Side-chain substitutions in a minibinder against Mutator mutT protein

The target is Mutator mutT protein, modelled with this sequence: MRKRGSAILLENNKVVLIKRNRDGQIYYVFPGGGIEKGETPDLAAKREAFEELGVNINVNECFGKVEYNGTQYFFLADIVEGEIGTGMGEEFTDTNRNRGTYEPMWVEIDKLSIIDIRPKEVAEKIQFLLS

The starting design is a minibinder of 94 residues: MIYLGENRFGFPLFELEFKGKKYKVGAKLVPDPKDPSYARLKLIIYREDNTIIHLGPIVVPLGDFSDLKRYPTEEEVLEKYIDEIKRIIEEEEQ

A model of the two together, with the target as the first chain:
């Protein structure tokens, strides 16, 4: 089973998610990706945040480990450099049909209960923490 | 309990030693949104390495603290529920 490292980035009662559109399904995931050989899960989360979002993060806390399509590690972190672009056209076009589109964005915490966010249990814990 | 300050979310943190390990127990007492005779003790429990092992509330009947003749502190509620907190830790550490 491949393992993944993901980041939870919280500011101003919002969290960073990546909106995916795959085969007409809209869903949201946390920034993250596969852990590479010799890489710790927190370093994977940091690397993926830079690759997917263009930001440098500082990992603060291990939020937990979740079994969702393999083992996923989640880290609470802060953005220390860079900004999440919304007007930069971070949407991918539908021409990338095998992978879908990737659109990073800030999402209000109170919206997490009404969108298809994966894994849902992490979103529920974030809402609890901030409510 | 030994007070450790607050976490970044404003939870007062208290040290709990249990089965030879140290934990940080964050506890924030808030009114129940539906019934003012209850409170919710919001818990966040950390291992010593700062891994979060538990997030969840305990529902607290405020009548259990009526002998104080004032609102209880987070520490007072934690102490009353310490056995439940230890049980939670045991379940999470399995």
């Amino acid at each position: 089973m491949r393992k993944r490292g993901s980041a939870i980035l919280l500011e101003n009662n919002k969290v960073v998610l990546i909106k995916r559109n795959r085969d007409g399904q809209i869903y949201y995931v946390f920034p993250g990706g596969g852990i590479e050989k010799g890489e710790t899960p927190d370093l994977a989360a940091k690397r993926e945040a830079f690759e997917e979002l263009g930001v440098n993060i500082n990992v603060n806390e291990c939020f937990g480990k979740v079994e969702y399509n393999g083992t996923q590690y989640f880290f609470l972190a802060d953005i220390v450099e860079g900004e999440i672009g919304t007007g930069m056209g971070e949407e991918f076009t539908d021409t990338n049909r095998n992978r879908g589109t990737y659109e990073p964005m800030w999402v209000e915490i109170d919206k997490l209960s009404i969108i298809d966010i994966r894994p849902k249990e992490v979103a529920e814990k974030i809402q609890f923490l901030l409510s | 309990m030994i007070y450790l300050g607050e976490n970044r979310f404003g939870f007062p943190l208290f040290e709990l030693e249990f089965k030879g390990k140290k934990y940080k127990v964050g506890a924030k007492l808030v009114p129940d949104p539906k019934d003012p005779s209850y409170a919710r003790l919001k818990l966040i429990i950390y291992r010593e390495d700062n891994t979060i092992i538990h997030l969840g509330p305990i529902v607290v009947p405020l009548g259990d603290f009526s002998d104080l003749k004032r609102y209880p502190t987070e520490e007072e509620v934690l102490e009353k529920y310490i056995d439940e907190i230890k049980r939670i830790i045991e379940e999470e550490e399995q």

Nothing here is measured in the laboratory: every structure is predicted, and every effect is judged from the computed interface.

(1) The substitution Y46F removes the hydroxyl group from Tyr46, which lies on the binder's fourth strand and forms a hydrogen bond with Glu61 of the target. Predicted affinity falls sharply, and the starting design remains the parent sequence. The variant cannot be placed on the target with confidence, so no contacts can be assigned to Phe46. Because the ring is preserved, the result suggests that the hydroxyl matters beside the acidic Glu61, where phenylalanine has no polar group to offer.

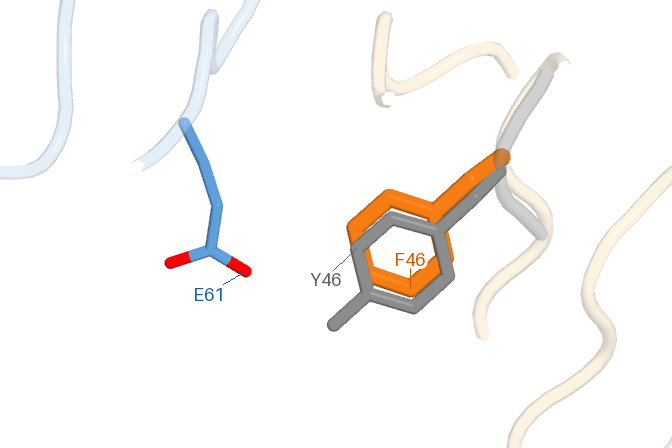
Y46F laid onto the earlier design's pose, with the old side chain in gray, the new one in orange and the target's Glu61 in blue. Only one of the repeated predictions is pictured each time, with dashes for its possible hydrogen bonds; a bond that most other predictions lack is treated as absent in the text.

(2) In the binder's second helix, L78A shortens a leucine that has no steady contact with the target. The calculation favors this variant, which becomes the parent sequence. Ala78 makes no steady contact either, so the contacts do not explain the gain. Alanine suits helices well, and an indirect effect through the binder's own fold is possible.

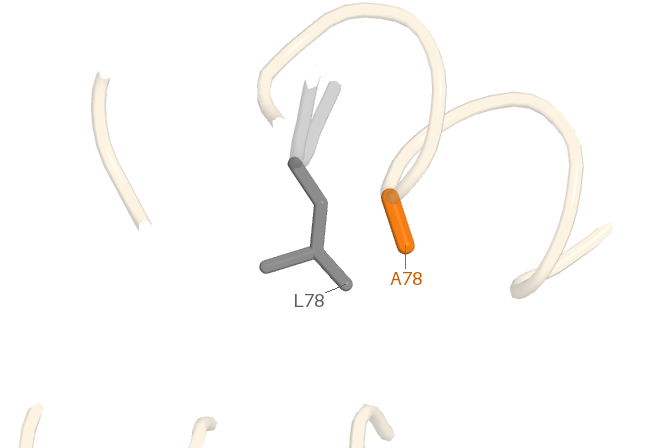
The L78A site, with no target residue close enough to be drawn.

(3) Two substitutions on the fourth strand, L43F and Y46M, are made together. In the parent sequence, Leu43 grazes the target's Phe128, and Tyr46 now rests against its Glu61. The variant ranks worse and is set aside. Phe43 still only grazes Phe128, Met46 scarcely reaches the target's Lys125, and the binder shifts. Its Ile44 gains packing against Phe128, its Asp49 a salt bridge to Lys65, and its Asn50 a hydrogen bond to the backbone of Cys62. In exchange, binder Ile52 loses its backbone hydrogen bond with Cys62 and its contact with Phe63, while binder Pro57 leaves Phe128. The new interactions apparently do not make up for the old. Removal of the tyrosine is a plausible cause, given Y46F, but its effect cannot be separated from that of L43F.

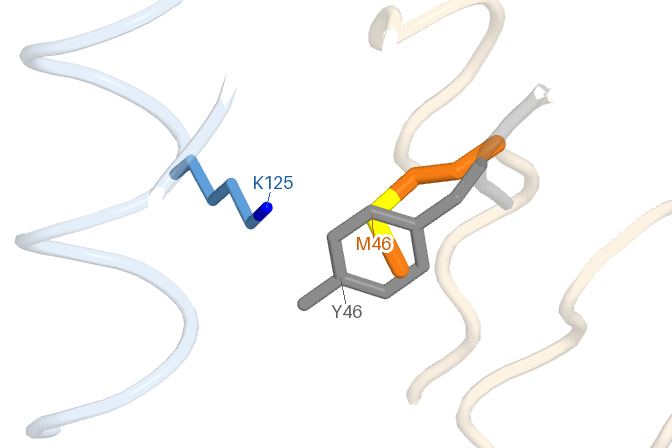
Y46M and the target's Lys125, with the old binder laid onto the new pose.

(4) H54F places phenylalanine on the binder's fifth strand, where His54 has no persistent partner on the target. Predicted binding is essentially unchanged, and the histidine is kept. Phe54 likewise finds no partner, which probably explains why its greater hydrophobicity brings no benefit.

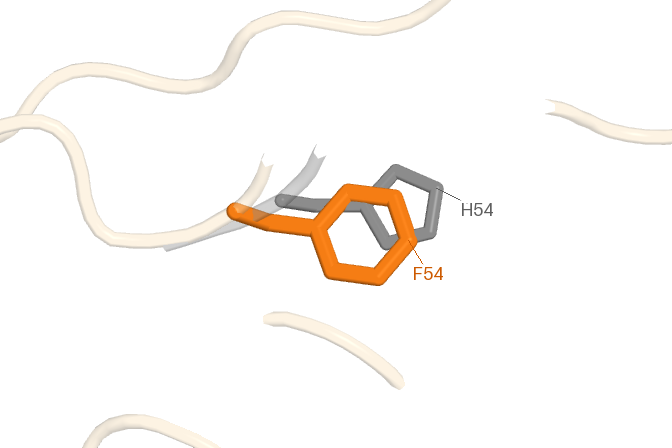
The H54F site, with no target residue near enough to appear.

(5) R8L replaces a binder loop arginine that, in the current parent sequence, forms salt bridges with the target's Glu61 and Asp78 and lies against its Leu76. The substitution is strongly disfavored by the calculation and is not retained. No reliable arrangement of the complex emerges. Leucine could in principle supply nonpolar contact with Leu76, but it cannot pair with carboxylates, so the loss of positive charge beside this acidic patch is the likely cause.

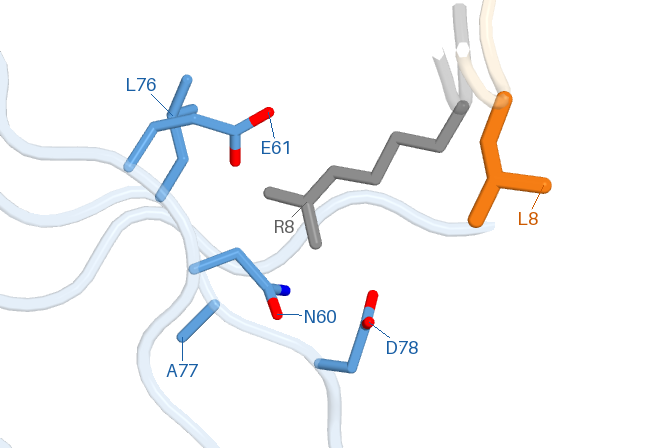
R8L laid onto the earlier design's pose, with target residues Asn60, Glu61, Leu76, Ala77 and Asp78.

(6) This variant combines G56S on the fifth strand with L68K in the first helix. Binder Gly56 brushes the target's Phe128, whereas Leu68 has no steady contact across the interface. The pair ranks about level with the parent sequence, and neither substitution is carried forward. Ser56 brushes Phe128 as the glycine does, Lys68 remains unengaged, and binder Ile52 picks up packing against the target's Cys62. A small side chain thus seems to be tolerated at position 56, at least alongside L68K.

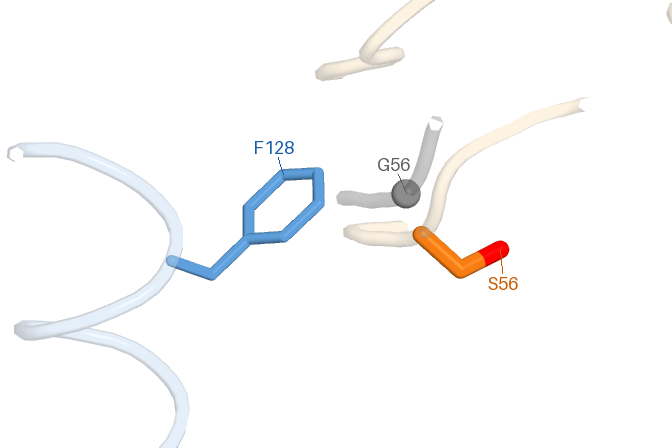
G56S beside Phe128 of the target.

(7) T51A and K80Y alter a loop threonine in marginal contact with the target's Cys62 and a lysine in the second helix that has no lasting target contact. Together they are predicted to boost binding, and both join L78A in the parent sequence. Ala51 touches Cys62 just as lightly, and Tyr80 makes no steady contact with the target. The contacts therefore offer no explanation, and neither substitution can be credited alone.

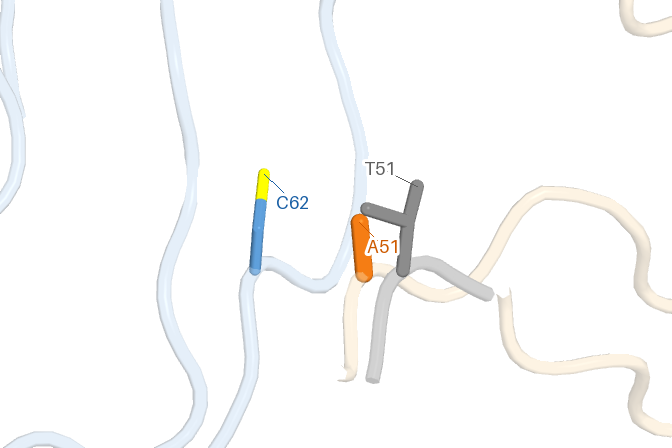
T51A beside Cys62 of the target.

(8) On the binder's second strand, F11Y adds a hydroxyl to a ring that sits against the target's Leu129. Predicted affinity rises, and the substitution is carried forward. Tyr11 preserves the packing and adds a hydrogen bond to the backbone of Leu129, while binder Leu55 also gains contact with that residue. Leu129 lies near the end of a target helix, where backbone carbonyls often lack partners within the helix. Tyrosine probably suits the site because it can satisfy such a group without giving up the ring's nonpolar contact.

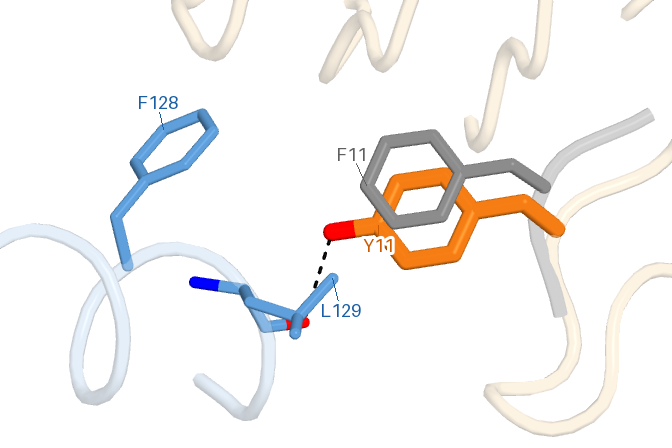
F11Y with the target's Phe128 and Leu129.

(9) K42L changes a lysine on the binder's fourth strand that lies against the target's Phe128, donates hydrogen bonds to the backbones of Phe128 and Ser131, and bonds further with Ser131. The variant ranks far worse, so Lys42 stays. The calculation yields no dependable placement for the binder. Lysine combines a hydrocarbon stem, suited to an aromatic neighbor, with an amino group able to reach the oxygen atoms at the end of the target chain. Leucine offers only the hydrocarbon, which suggests that the polar tip is important.

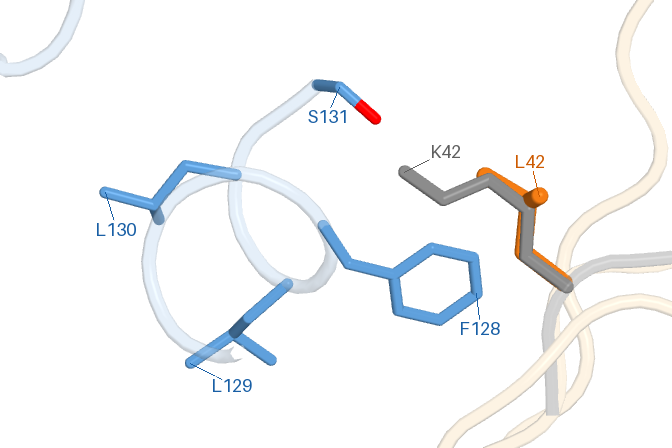
K42L laid onto the earlier design's pose, with target residues Phe128, Leu129, Leu130 and Ser131.

(10) L55A trims a leucine on the binder's fifth strand that nestles among the target's Phe63, Lys125, Phe128 and Leu129. Predicted binding is weaker, and the parent sequence stands. Ala55 still meets Lys125, Phe128 and Leu129 but no longer reaches Phe63. Elsewhere, binder Arg8 and Ile44 gain packing against the target's Leu76 and Leu129, respectively. Leucine appears to span the space between the target's helix and the strand bearing Phe63, which a methyl group is too short to fill.

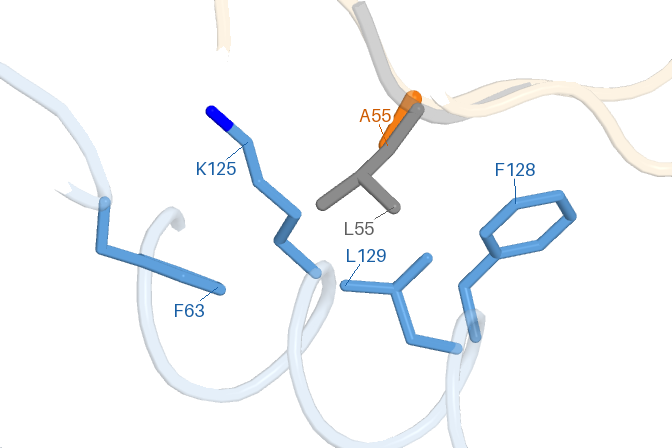
L55A among the target's Phe63, Lys125, Phe128 and Leu129.

(11) At the neighboring position, G56W puts tryptophan in place of the glycine that skims the target's Phe128. Predicted affinity drops steeply, and the glycine is retained. Despite its size, Trp56 also does no more than skim Phe128, so the contacts do not account for the loss. Since serine appears tolerable here, the difficulty may be bulk that disturbs the binder's local structure, rather than a strict need for glycine.

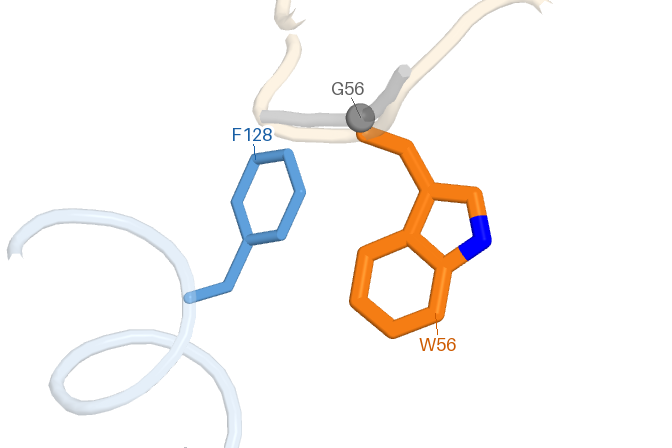
G56W beside Phe128 of the target.

(12) L55D introduces aspartate where the binder's leucine contacts Phe63, Lys125, Phe128 and Leu129 of the target. The calculation heavily disfavors the variant, and it is discarded. Its position on the target is too uncertain for contacts to be described. A short carboxylate would be costly to strip of water in this largely nonpolar site, even with Lys125 nearby, which may be why the penalty exceeds that of alanine.

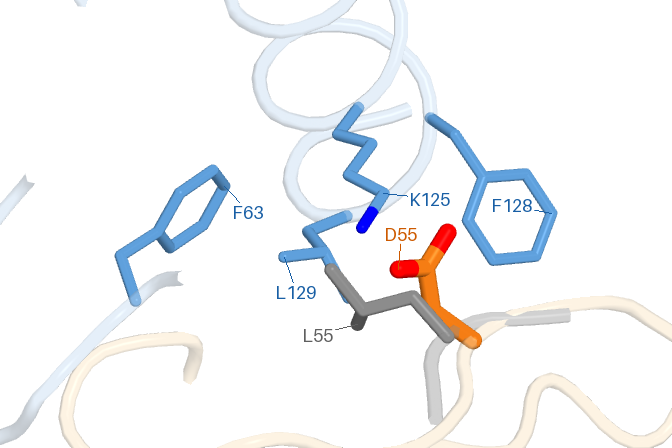
L55D with target residues Phe63, Lys125, Phe128 and Leu129.

(13) The paired substitutions L55E and G56P replace the same leucine, seated between the target's Phe63 and its helix, and the adjacent glycine at the edge of Phe128. This variant ranks worse and is not adopted. Glu55 retains only a glancing contact with Phe128, and Pro56 has no steady contact. Binder Arg8, Ile44 and Asn50 gain packing against the target's Leu76, Leu129 and Glu61, respectively. Loss of the leucine's hydrophobic contacts is a likely contributor, although proline, which lacks a backbone amide hydrogen, may also alter the strand.

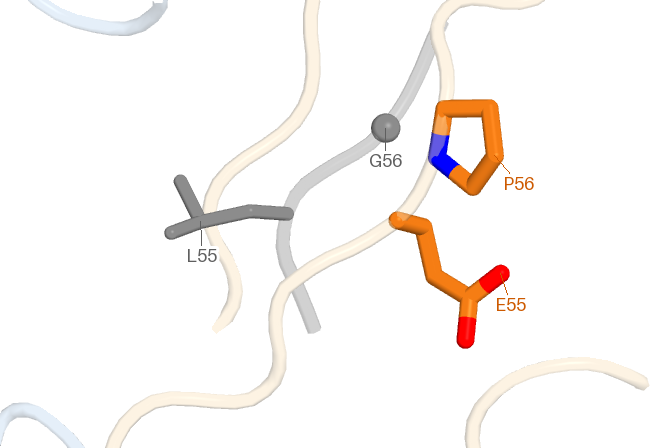
L55E and G56P, with the old binder laid onto the new pose and no target residue close enough to be drawn.

(14) R8K exchanges one basic residue for another in the binder loop, where Arg8 now lies against the target's Asn60 and forms a salt bridge with Glu61. Predicted affinity hardly moves, and arginine remains in the parent sequence. Lys8 pairs instead with the target's Asp78. Taken with R8L, this implies that the position needs a positive charge but has some latitude in its acidic partner.

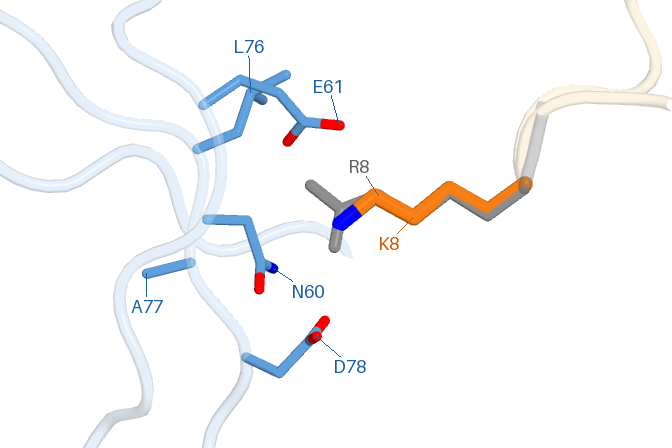
R8K with the target's Asn60, Glu61, Leu76, Ala77 and Asp78.

(15) L16I is combined with L55E. Leu16, on the binder's second strand, has no steady target contact, while Leu55 meets the target's Phe63, Lys125, Phe128 and Leu129. The combination is predicted to diminish binding greatly and is rejected. Ile16 stays unengaged. Glu55 lies against Lys125 and Phe128 and forms a salt bridge with Lys125, but loses Phe63 and Leu129. Binder Arg8 gains a hydrogen bond to the target's Asn60 and contact with Leu76, and binder Ile44 meets Leu129. The new salt bridge seems a poor replacement for nonpolar packing, though an effect of L16I on the fold cannot be excluded.

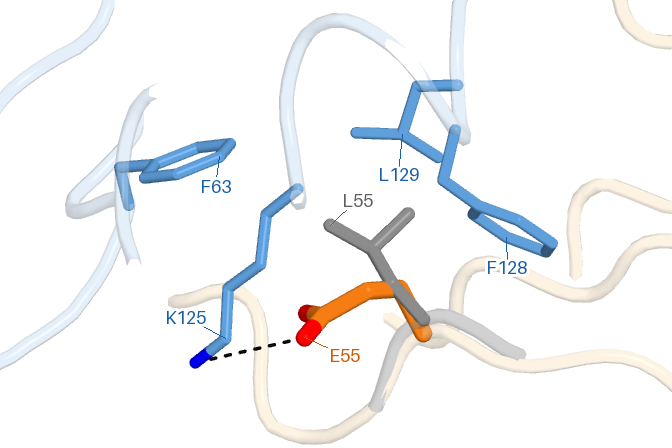
L55E among the target's Phe63, Lys125, Phe128 and Leu129.

(16) F9D and L55E place acidic residues at two binder positions. Phe9, in a loop, lies against the target's Leu10, Leu76, Leu129 and Leu130, and Leu55 occupies its site by Phe63, Lys125, Phe128 and Leu129. Predicted binding is far weaker, leaving the parent sequence unchanged. No trustworthy bound arrangement is obtained. Both carboxylates would face mostly hydrophobic surfaces, a probable reason for the result, but the share due to F9D is unknown because other variants carrying L55E also rank worse.

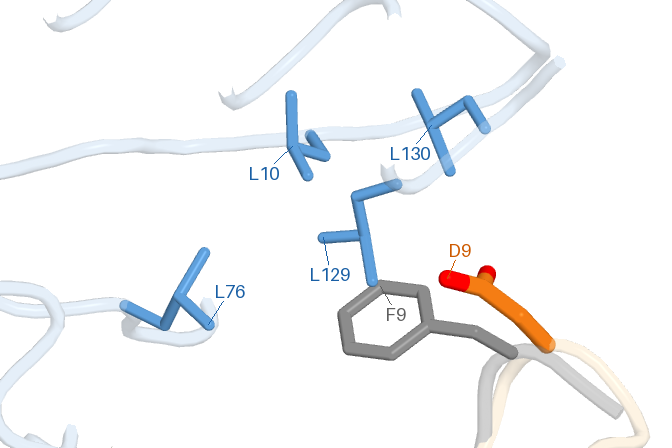
F9D laid onto the earlier design's pose, with target residues Leu10, Leu76, Leu129 and Leu130.

The best design overall carries F11Y, T51A, L78A and K80Y. It ranks far better than the starting design, and its interface is predicted with confidence. Its sequence is: MIYLGENRFGYPLFELEFKGKKYKVGAKLVPDPKDPSYARLKLIIYREDNAIIHLGPIVVPLGDFSDLKRYPTEEEVAEYYIDEIKRIIEEEEQ

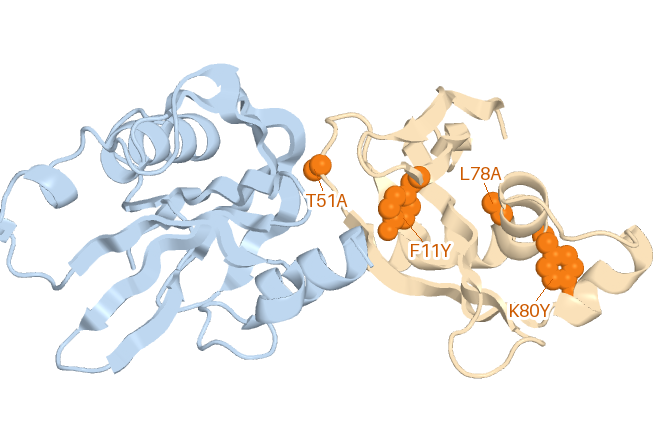
The whole final complex, with the target in pale blue, the binder in pale orange and the side chains that differ from the start as orange spheres.

Against this target, the predictions favor a binder with a hydrophobic center and well-placed polar groups around it. Binder Leu55 fills the site formed by the target's Phe63, Lys125, Phe128 and Leu129, and appears to need both its length and its nonpolar character. Binder Phe9 covers the target's leucine cluster, Pro57 rests on Phe128, and Ile52 contacts Glu61 and Phe63 while pairing its backbone with that of Cys62, although none of these binder residues is varied alone.

Around this center, the calculation favors arginine or lysine at binder position 8, facing the target's Glu61 and Asp78, and lysine at position 42, bonding to Phe128 and Ser131. It prefers tyrosine to phenylalanine both at position 11, where the hydroxyl reaches the backbone of Leu129, and at position 46, beside Glu61. L78A and the pair T51A and K80Y are also favored, for reasons the contacts do not reveal. The changes that the predictions advise against are shortening Leu55 or making it acidic, replacing Arg8 or Lys42 with leucine, removing the hydroxyl of Tyr46, and placing a residue as bulky as tryptophan at position 56.